The starting design is a 119-residue nanobody that sits against a helix of its target, an acylphosphatase from Eubacteriales, using all three CDR loops and part of its framework. Every structure and outcome here is a computed prediction, untested by experiment.

Target sequence: MHMPNDIVRYYISFKGRVQGVGFRWRAQTIAHDLGLTGWVRNEYDGSVVMELQGPIVKIYQLIDTLEGDRWIRIEEKYMREIPVEPHETQFRVTG

Starting design: EVQLVESGGGLVQPGGSLRLSCAASGRTSGIYAMGWFRQAPGQEREFVALIYWSDGSTDYSDSAKGRFTISRDNAKNTVYLQMNSLKPEDTGVYFCAAGVLTTKSRTYWGQGTQVTVSS

Structure prediction before any mutation:
């Protein structure tokens, strides 16, 4: 069980209308403003994947904001907790 | 402050081409992405294309994919939008945008350049 401010890291896969809608721009902007770190990239199968690290409450805030976007339509989401990267300081678009 | 100056808009027939340019100046060190949005009268500004500084990867809207190409000048903070096979529904004001990350994220916008596709 995680407390709201616990630092966690997730691998997240998003499927739906998620490429060609400014998803990676939005994710980078939200992550920067919330102090989250990690990366995001487009996959050849049309999905978007990310690793996202920071306070668990802020991670869910990012996801909620993406789900509320006008052009992004997340139809499927898979999340898995992964080990924290203790020296990571940025959120980057990697592909 | 980042200033964005667009150029290259105009009137073109269906099937024609235009190349838009956008030069960024001022405090440009925090730019992480630049791109293009467009707006038809009475509509919200919609995404067209983006290019990311970190790895040069691109994003295109469904309407742009296959017809438009975004690129950047390696030596300058300038991006281009090559628009081919233009259609009347591409008509609108095309705005350059720059995403800047410093203490807080900011989006800077150019003044826009009119693109009109009409027979």

Numbering is sequential along each chain and follows no antibody scheme. Binder Ala33, Leu50, Tyr52 and Thr107 gather around Trp25 on the target helix. CDR2 also meets target Arg24 and the target's C-terminal end, while CDR3 reaches target His32 and Asp33. Each step edits the parent sequence, meaning the best design so far.

## Step 1: Positions 32, 33 and 101

Binder Tyr32 touches target Gln28 and Thr29, Ala33 touches target Trp25, and Leu101 touches target Gln28 and His32. With Tyr32 to Phe, Ala33 to Pro and Leu101 to Ile, is binding tightened or loosened?

Prediction: Greatly loosened, by the look of it. No reliable pose emerges, and the parent sequence stays. The missing hydroxyl or a proline-constrained backbone could be responsible, but the edits cannot be separated.

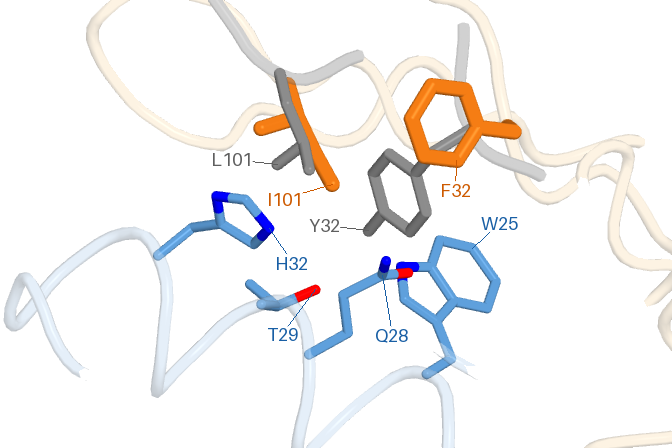
Leu101 to Ile and Tyr32 to Phe, old side chains gray and new orange, with target Trp25, Gln28, Thr29 and His32 in blue. In every panel, a dashed line is a polar contact in that particular model; some don't hold up in repeat predictions, and the text doesn't count them.

## Step 2: Positions 58 and 59

Target Arg24 hydrogen-bonds to the backbone of binder Thr58 and forms a salt bridge with binder Asp59. Does the variant with Thr58 to Trp and Asp59 to His bind less well than the parent sequence?

Prediction: Yes, far less well. Its placement is uncertain, and both edits are dropped. Losing the negative charge beside the arginine is a plausible cause, as is tryptophan's bulk.

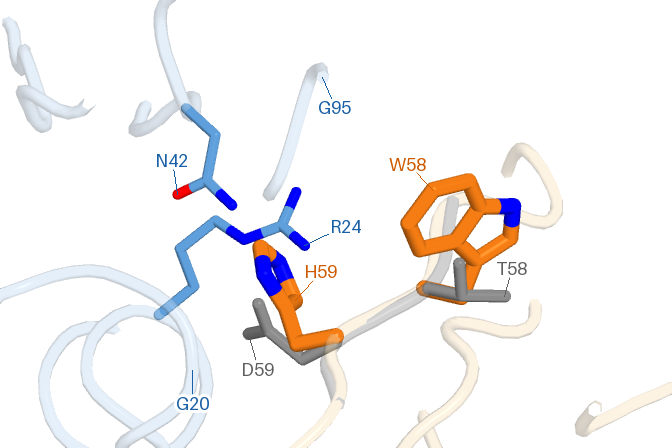
Asp59 to His and Thr58 to Trp, overlaid on the parent pose near target Arg24 and Asn42.

## Step 3: Position 105

Binder Ser105 hydrogen-bonds to target Asp33 through both backbone and side chain. After Ser105 to Tyr, does the nanobody bind more or less avidly?

Prediction: Much less avidly, it seems. The variant finds no convincing position and is set aside. In this version of the loop, there may be no easy way to seat a large ring.

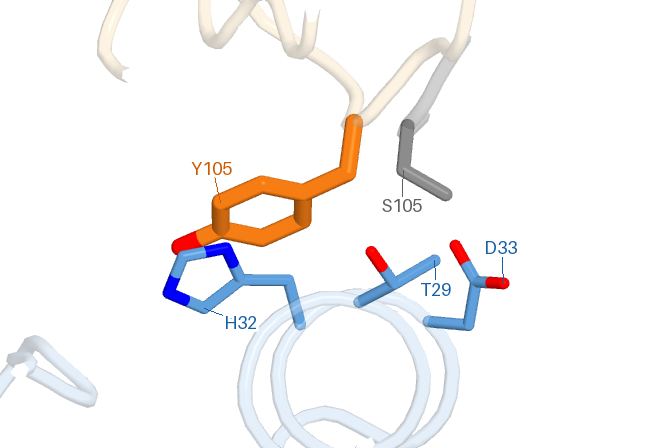
Ser105 to Tyr, with target Thr29, His32 and Asp33.

## Step 4: Positions 50, 54 and 99

Binder Leu50 rests on target Trp25, which binder Gly99 only grazes, and Ser54 hydrogen-bonds to the backbone of target Val93. With Leu50 to Trp, Ser54 to Phe and Gly99 to Met, is binding tightened or loosened?

Prediction: Sharply loosened, it appears. No contacts can be read with confidence, and nothing is kept. Three larger side chains may overcrowd the interface.

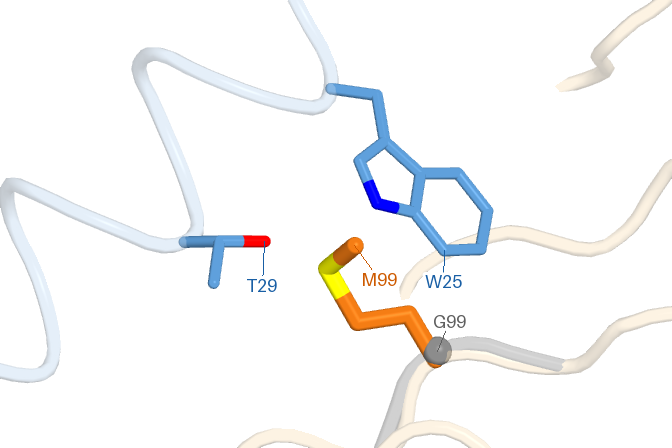
Gly99 to Met, overlaid on the parent pose near target Trp25 and Thr29.

## Step 5: Positions 32 and 103

Binder Tyr32 lies against target Gln28 and hydrogen-bonds to target Thr29, while Thr103 just brushes target His32. Does the variant with Tyr32 to Asn and Thr103 to Gly bind less well than the parent sequence?

Prediction: No, it binds far better, and both edits carry forward. Asn32 hydrogen-bonds to target Gln28, and the backbones of binder Gly103 and Leu101 replace that of Thr102 in bonding to target His32. CDR2 loses hydrogen bonds to target Val93 and Gly95. Glycine may let CDR3 settle against the helix, though either edit could supply the gain.

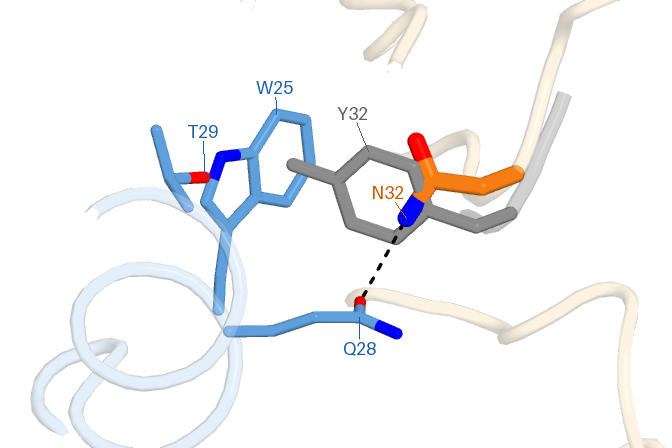
Tyr32 to Asn, with target Trp25, Gln28 and Thr29.

## Step 6: Positions 56, 102 and 107

Binder Gly56 and Thr102 have no lasting target contact, while Thr107 leans on target Trp25. After Gly56 to Asp, Thr102 to Ile and Thr107 to Gln, does the nanobody bind more or less avidly?

Prediction: More avidly, it seems, and all three join the parent sequence. Gln107 still meets target Trp25, Asp56 and Ile102 make no steady contact, and binder Asp55 regains its hydrogen bond to target Gly95. These contacts do not reveal which edit helps.

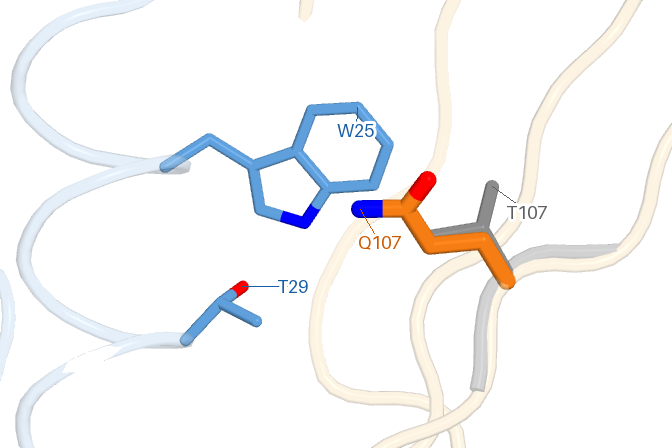
Thr107 to Gln, with target Trp25 and Thr29.

## Step 7: Position 105

Binder Ser105 still hydrogen-bonds to target Asp33. With Ser105 to Met, is binding tightened or loosened?

Prediction: Loosened, by the look of it, so serine stays. Met105 leaves target Asp33 to lie against target Gln28 and His32. Some contacts form elsewhere, but binder Asn32 and Leu101 lose theirs with target Gln28, and Tyr52 loses its packing against target Trp25. Methionine may be unsettling its neighbours.

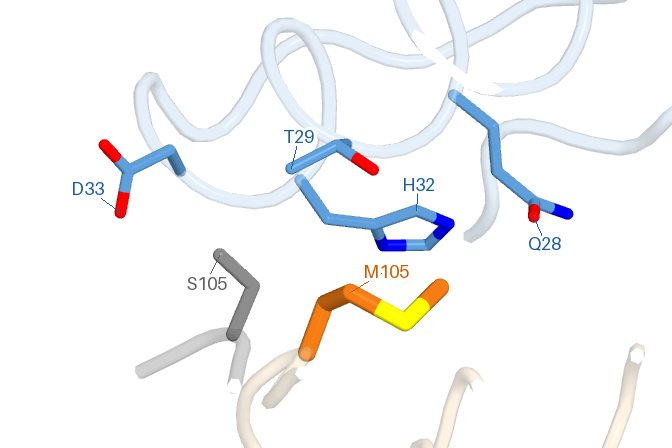
Ser105 to Met, with target Gln28, His32 and Asp33.

## Step 8: Position 52

Binder Tyr52 packs against target Arg24, Trp25 and Val93 and hydrogen-bonds to that tryptophan's backbone. Does the Tyr52 to Asn variant bind less well than the parent sequence?

Prediction: Yes, far less well, and it is discarded. Asn52 scarcely reaches target Gln28 and Val93, and binder Asp55 loses its bond to target Gly95. A short amide probably cannot fill the space that the ring spans between helix and strand.

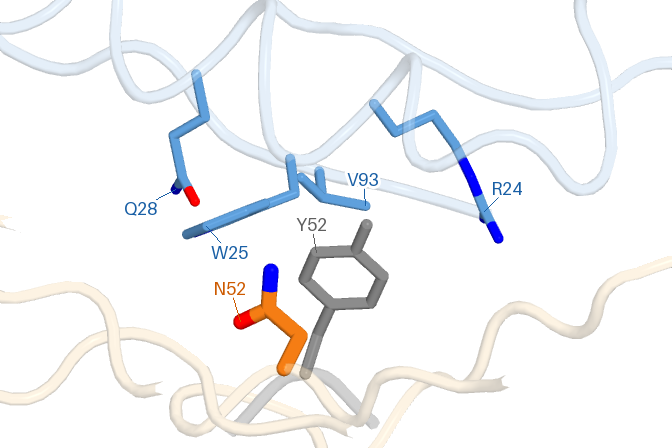
Tyr52 to Asn, with target Arg24, Trp25, Gln28 and Val93.

## Step 9: Positions 50 and 58

Binder Leu50 contacts target Trp25, and the Thr58 backbone bonds to target Arg24. After Leu50 to Gln and Thr58 to Leu, does the nanobody bind more or less avidly?

Prediction: Far less avidly, it seems. The pose is unresolved, and neither edit stays. A polar amide may suit the tryptophan ring poorly, although the edit at 58 could also contribute.

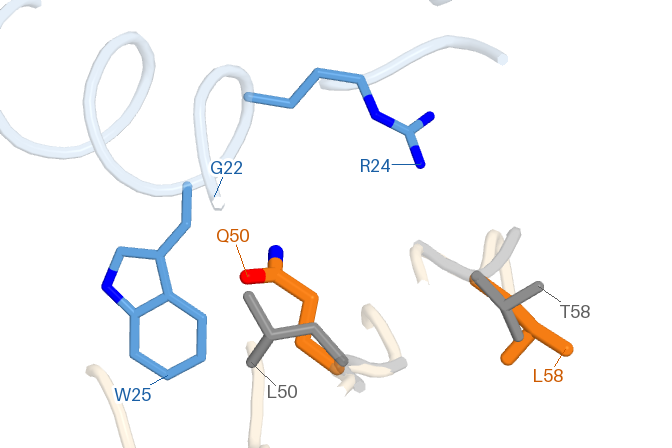
Leu50 to Gln and Thr58 to Leu, with target Gly22, Arg24 and Trp25.

## Step 10: Positions 52 and 101

Binder Tyr52 spans target Arg24, Trp25 and Val93, and Leu101 covers target Gln28 and His32. With Tyr52 to Thr and Leu101 to Thr, is binding tightened or loosened?

Prediction: Greatly loosened, by the look of it. No dependable complex forms, so the parent sequence stands. The smaller threonines likely give up packing surface in both loops.

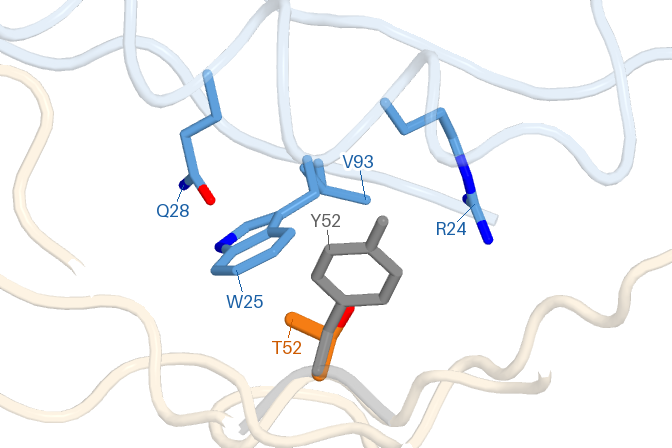
Tyr52 to Thr, overlaid on the parent pose near target Arg24, Trp25 and Val93.

## Step 11: Positions 50, 55 and 105

Binder Leu50 touches target Trp25, while Asp55 and Ser105 hydrogen-bond to target Gly95 and Asp33 respectively. Does the variant with Leu50 to Phe, Asp55 to Phe and Ser105 to Asp bind less well than the parent sequence?

Prediction: Yes, much less well. It cannot be placed reliably and is dropped. Binder Asp105 might repel target Asp33, and the new rings might not fit.

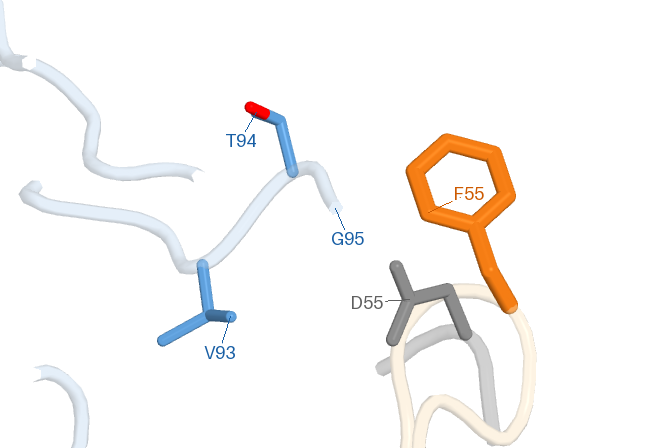
Asp55 to Phe, with target Val93, Thr94 and Gly95.

## Step 12: Position 59

Binder Asp59 pairs with target Arg24 and hydrogen-bonds to target Asn42. After Asp59 to Glu, does the nanobody bind more or less avidly?

Prediction: Less avidly, it seems, so aspartate remains. Glu59 keeps the salt bridge and bonds to the backbone of target Gly20 and Gly22, but loses target Asn42. Since the charge is unchanged, the longer side chain presumably fits less comfortably.

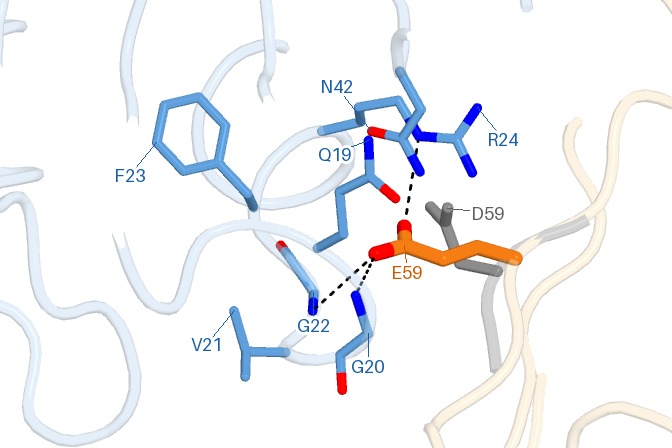
Asp59 to Glu, with target Gly20, Gly22, Arg24 and Asn42.

## Step 13: Positions 32, 54 and 59

In this parent sequence, Asn32 bonds to target Gln28, Ser54 once more to target Val93, and Asp59 to target Arg24 and Asn42. With Asn32 to Met, Ser54 to Trp and Asp59 to Thr, is binding tightened or loosened?

Prediction: Much loosened, apparently. There is no trustworthy pose, and the edits are left behind. Giving up hydrogen-bonding groups and a salt bridge together may cost too much.

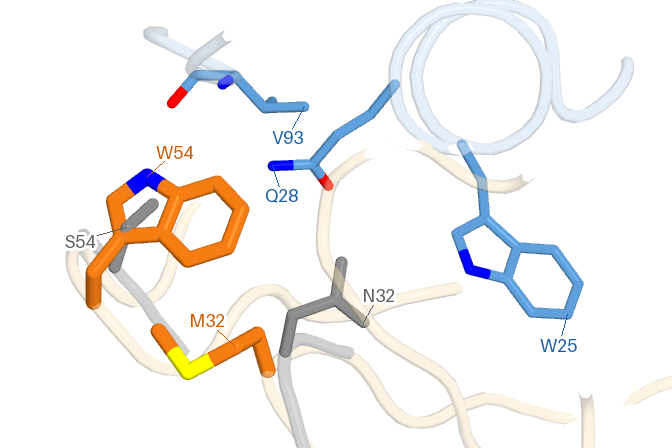
Ser54 to Trp and Asn32 to Met, overlaid on the parent pose near target Gln28 and Val93.

## Step 14: Positions 32, 50 and 97

Binder Asn32 bonds to target Gln28, while Leu50 presses on target Trp25 and binder Ala97 skims it. Does the variant with Asn32 to Lys, Leu50 to Arg and Ala97 to Val bind less well than the parent sequence?

Prediction: Yes, far less well. Its position is unclear, and it is not kept. Burying arginine's charge in a nonpolar patch is one possible cause.

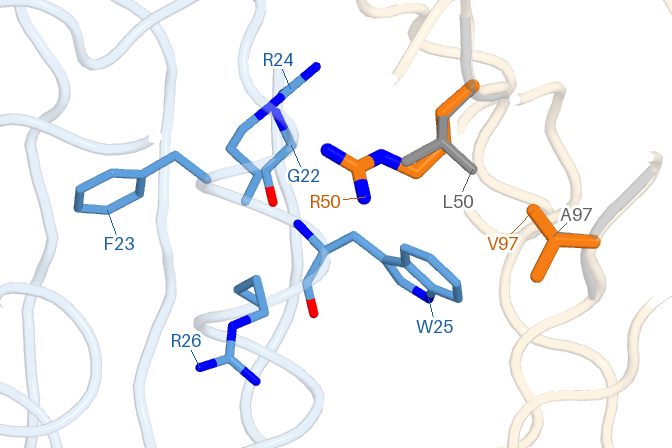
Leu50 to Arg and Ala97 to Val, overlaid on the parent pose near target Arg24 and Trp25.

## Step 15: Positions 52 and 59

Binder Tyr52 and Asp59 both engage target Arg24, with the tyrosine also touching target Trp25 and Val93. After Tyr52 to Leu and Asp59 to Thr, does the nanobody bind more or less avidly?

Prediction: Far less avidly, it seems. No clear arrangement emerges, and the parent sequence holds. Leucine lacks the ring and hydroxyl, and threonine lacks the charge, so either loss could matter.

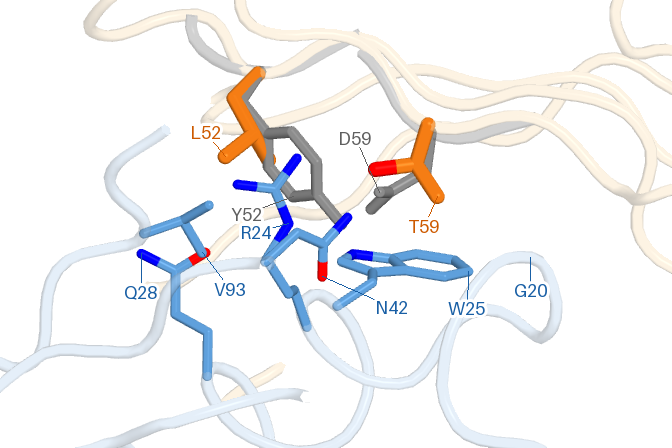
Tyr52 to Leu and Asp59 to Thr, overlaid on the parent pose near target Arg24, Trp25 and Val93.

## Step 16: Position 105

Binder Ser105 bonds to target Asp33, now in a parent sequence carrying the edits of steps 5 and 6. With Ser105 to Tyr, is binding tightened or loosened?

Prediction: Tightened, by the look of it, and the edit is kept. Tyr105 lies against target Gln28 and His32, and the pose shifts. Binder Ala33 packs against target Trp25, Asp55 gains a salt bridge to target Arg24, and binder Glu46 replaces Glu44 in pairing with target Arg70. The same edit fares badly in step 3, so the intervening edits probably help accommodate the ring.

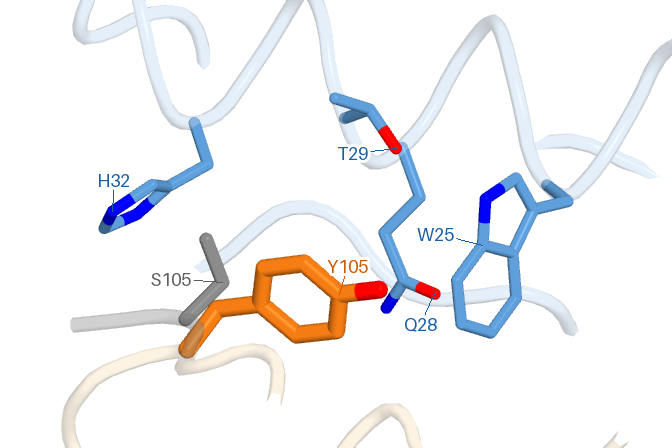
Ser105 to Tyr, with the old binder overlaid on the new pose near target Gln28 and His32.

## Step 17: Positions 99 and 101

Binder Gly99 hardly meets target Trp25, and Leu101 now rests on target Gln90 and Arg92. Does the variant with Gly99 to Lys and Leu101 to Asn bind less well than the parent sequence?

Prediction: Yes, far less well, and both edits are dropped. Lys99 hydrogen-bonds to target Trp25 and Thr29, and Asn101 to target Gln90. However, binder Phe47 and Ser61 lose target Trp71, and Gly103 loses its bond to target Gln90. The new bonds may not repay the lost packing or the cost of confining a charge.

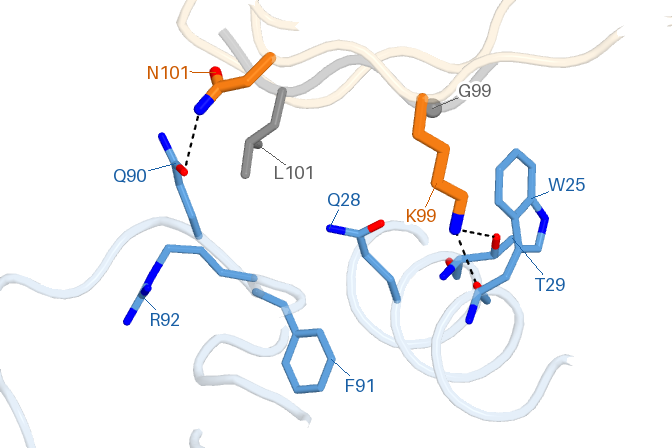
Leu101 to Asn and Gly99 to Lys, with target Trp25, Thr29, Gln90 and Arg92.

## What the predictions favor

The best design comes from step 16, with a confidently modelled interface and far better predicted binding than the start. Its edited residues are Asn32, Asp56, Ile102, Gly103, Tyr105 and Gln107.

Final design: EVQLVESGGGLVQPGGSLRLSCAASGRTSGINAMGWFRQAPGQEREFVALIYWSDDSTDYSDSAKGRFTISRDNAKNTVYLQMNSLKPEDTGVYFCAAGVLIGKYRQYWGQGTQVTVSS

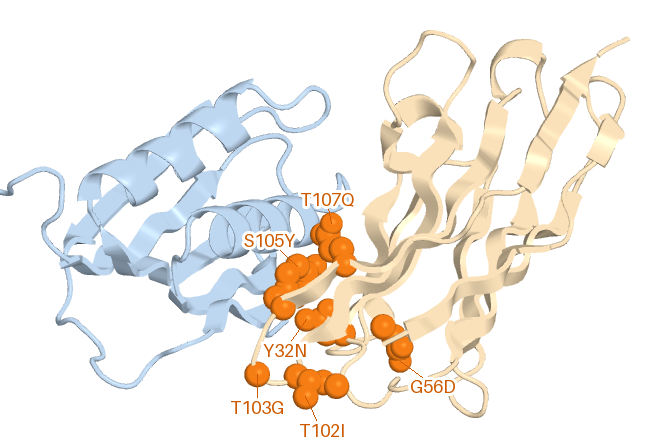
The final complex, target pale blue and binder pale orange, with side chains that differ from the start as orange spheres.

The predictions favor a largely nonpolar cradle for target Trp25, built from binder Ala33, Phe37, Leu50, Tyr52, Ala97 and Gln107, beside acidic partners for target Arg24 at binder 55 and 59. Single edits support tyrosine over asparagine at 52 and aspartate over glutamate at 59. Near target Gln28 and His32, they favor tyrosine at binder 105, but only after the earlier edits, among which Asn32 and Gly103 are favored as a pair.

They argue against shrinking binder Tyr52 or lengthening Asp59. Replacing binder Leu50 or Leu101, enlarging Gly99 and neutralizing Asp59 also look best avoided, although those edits appear only in combinations, so their individual costs remain uncertain.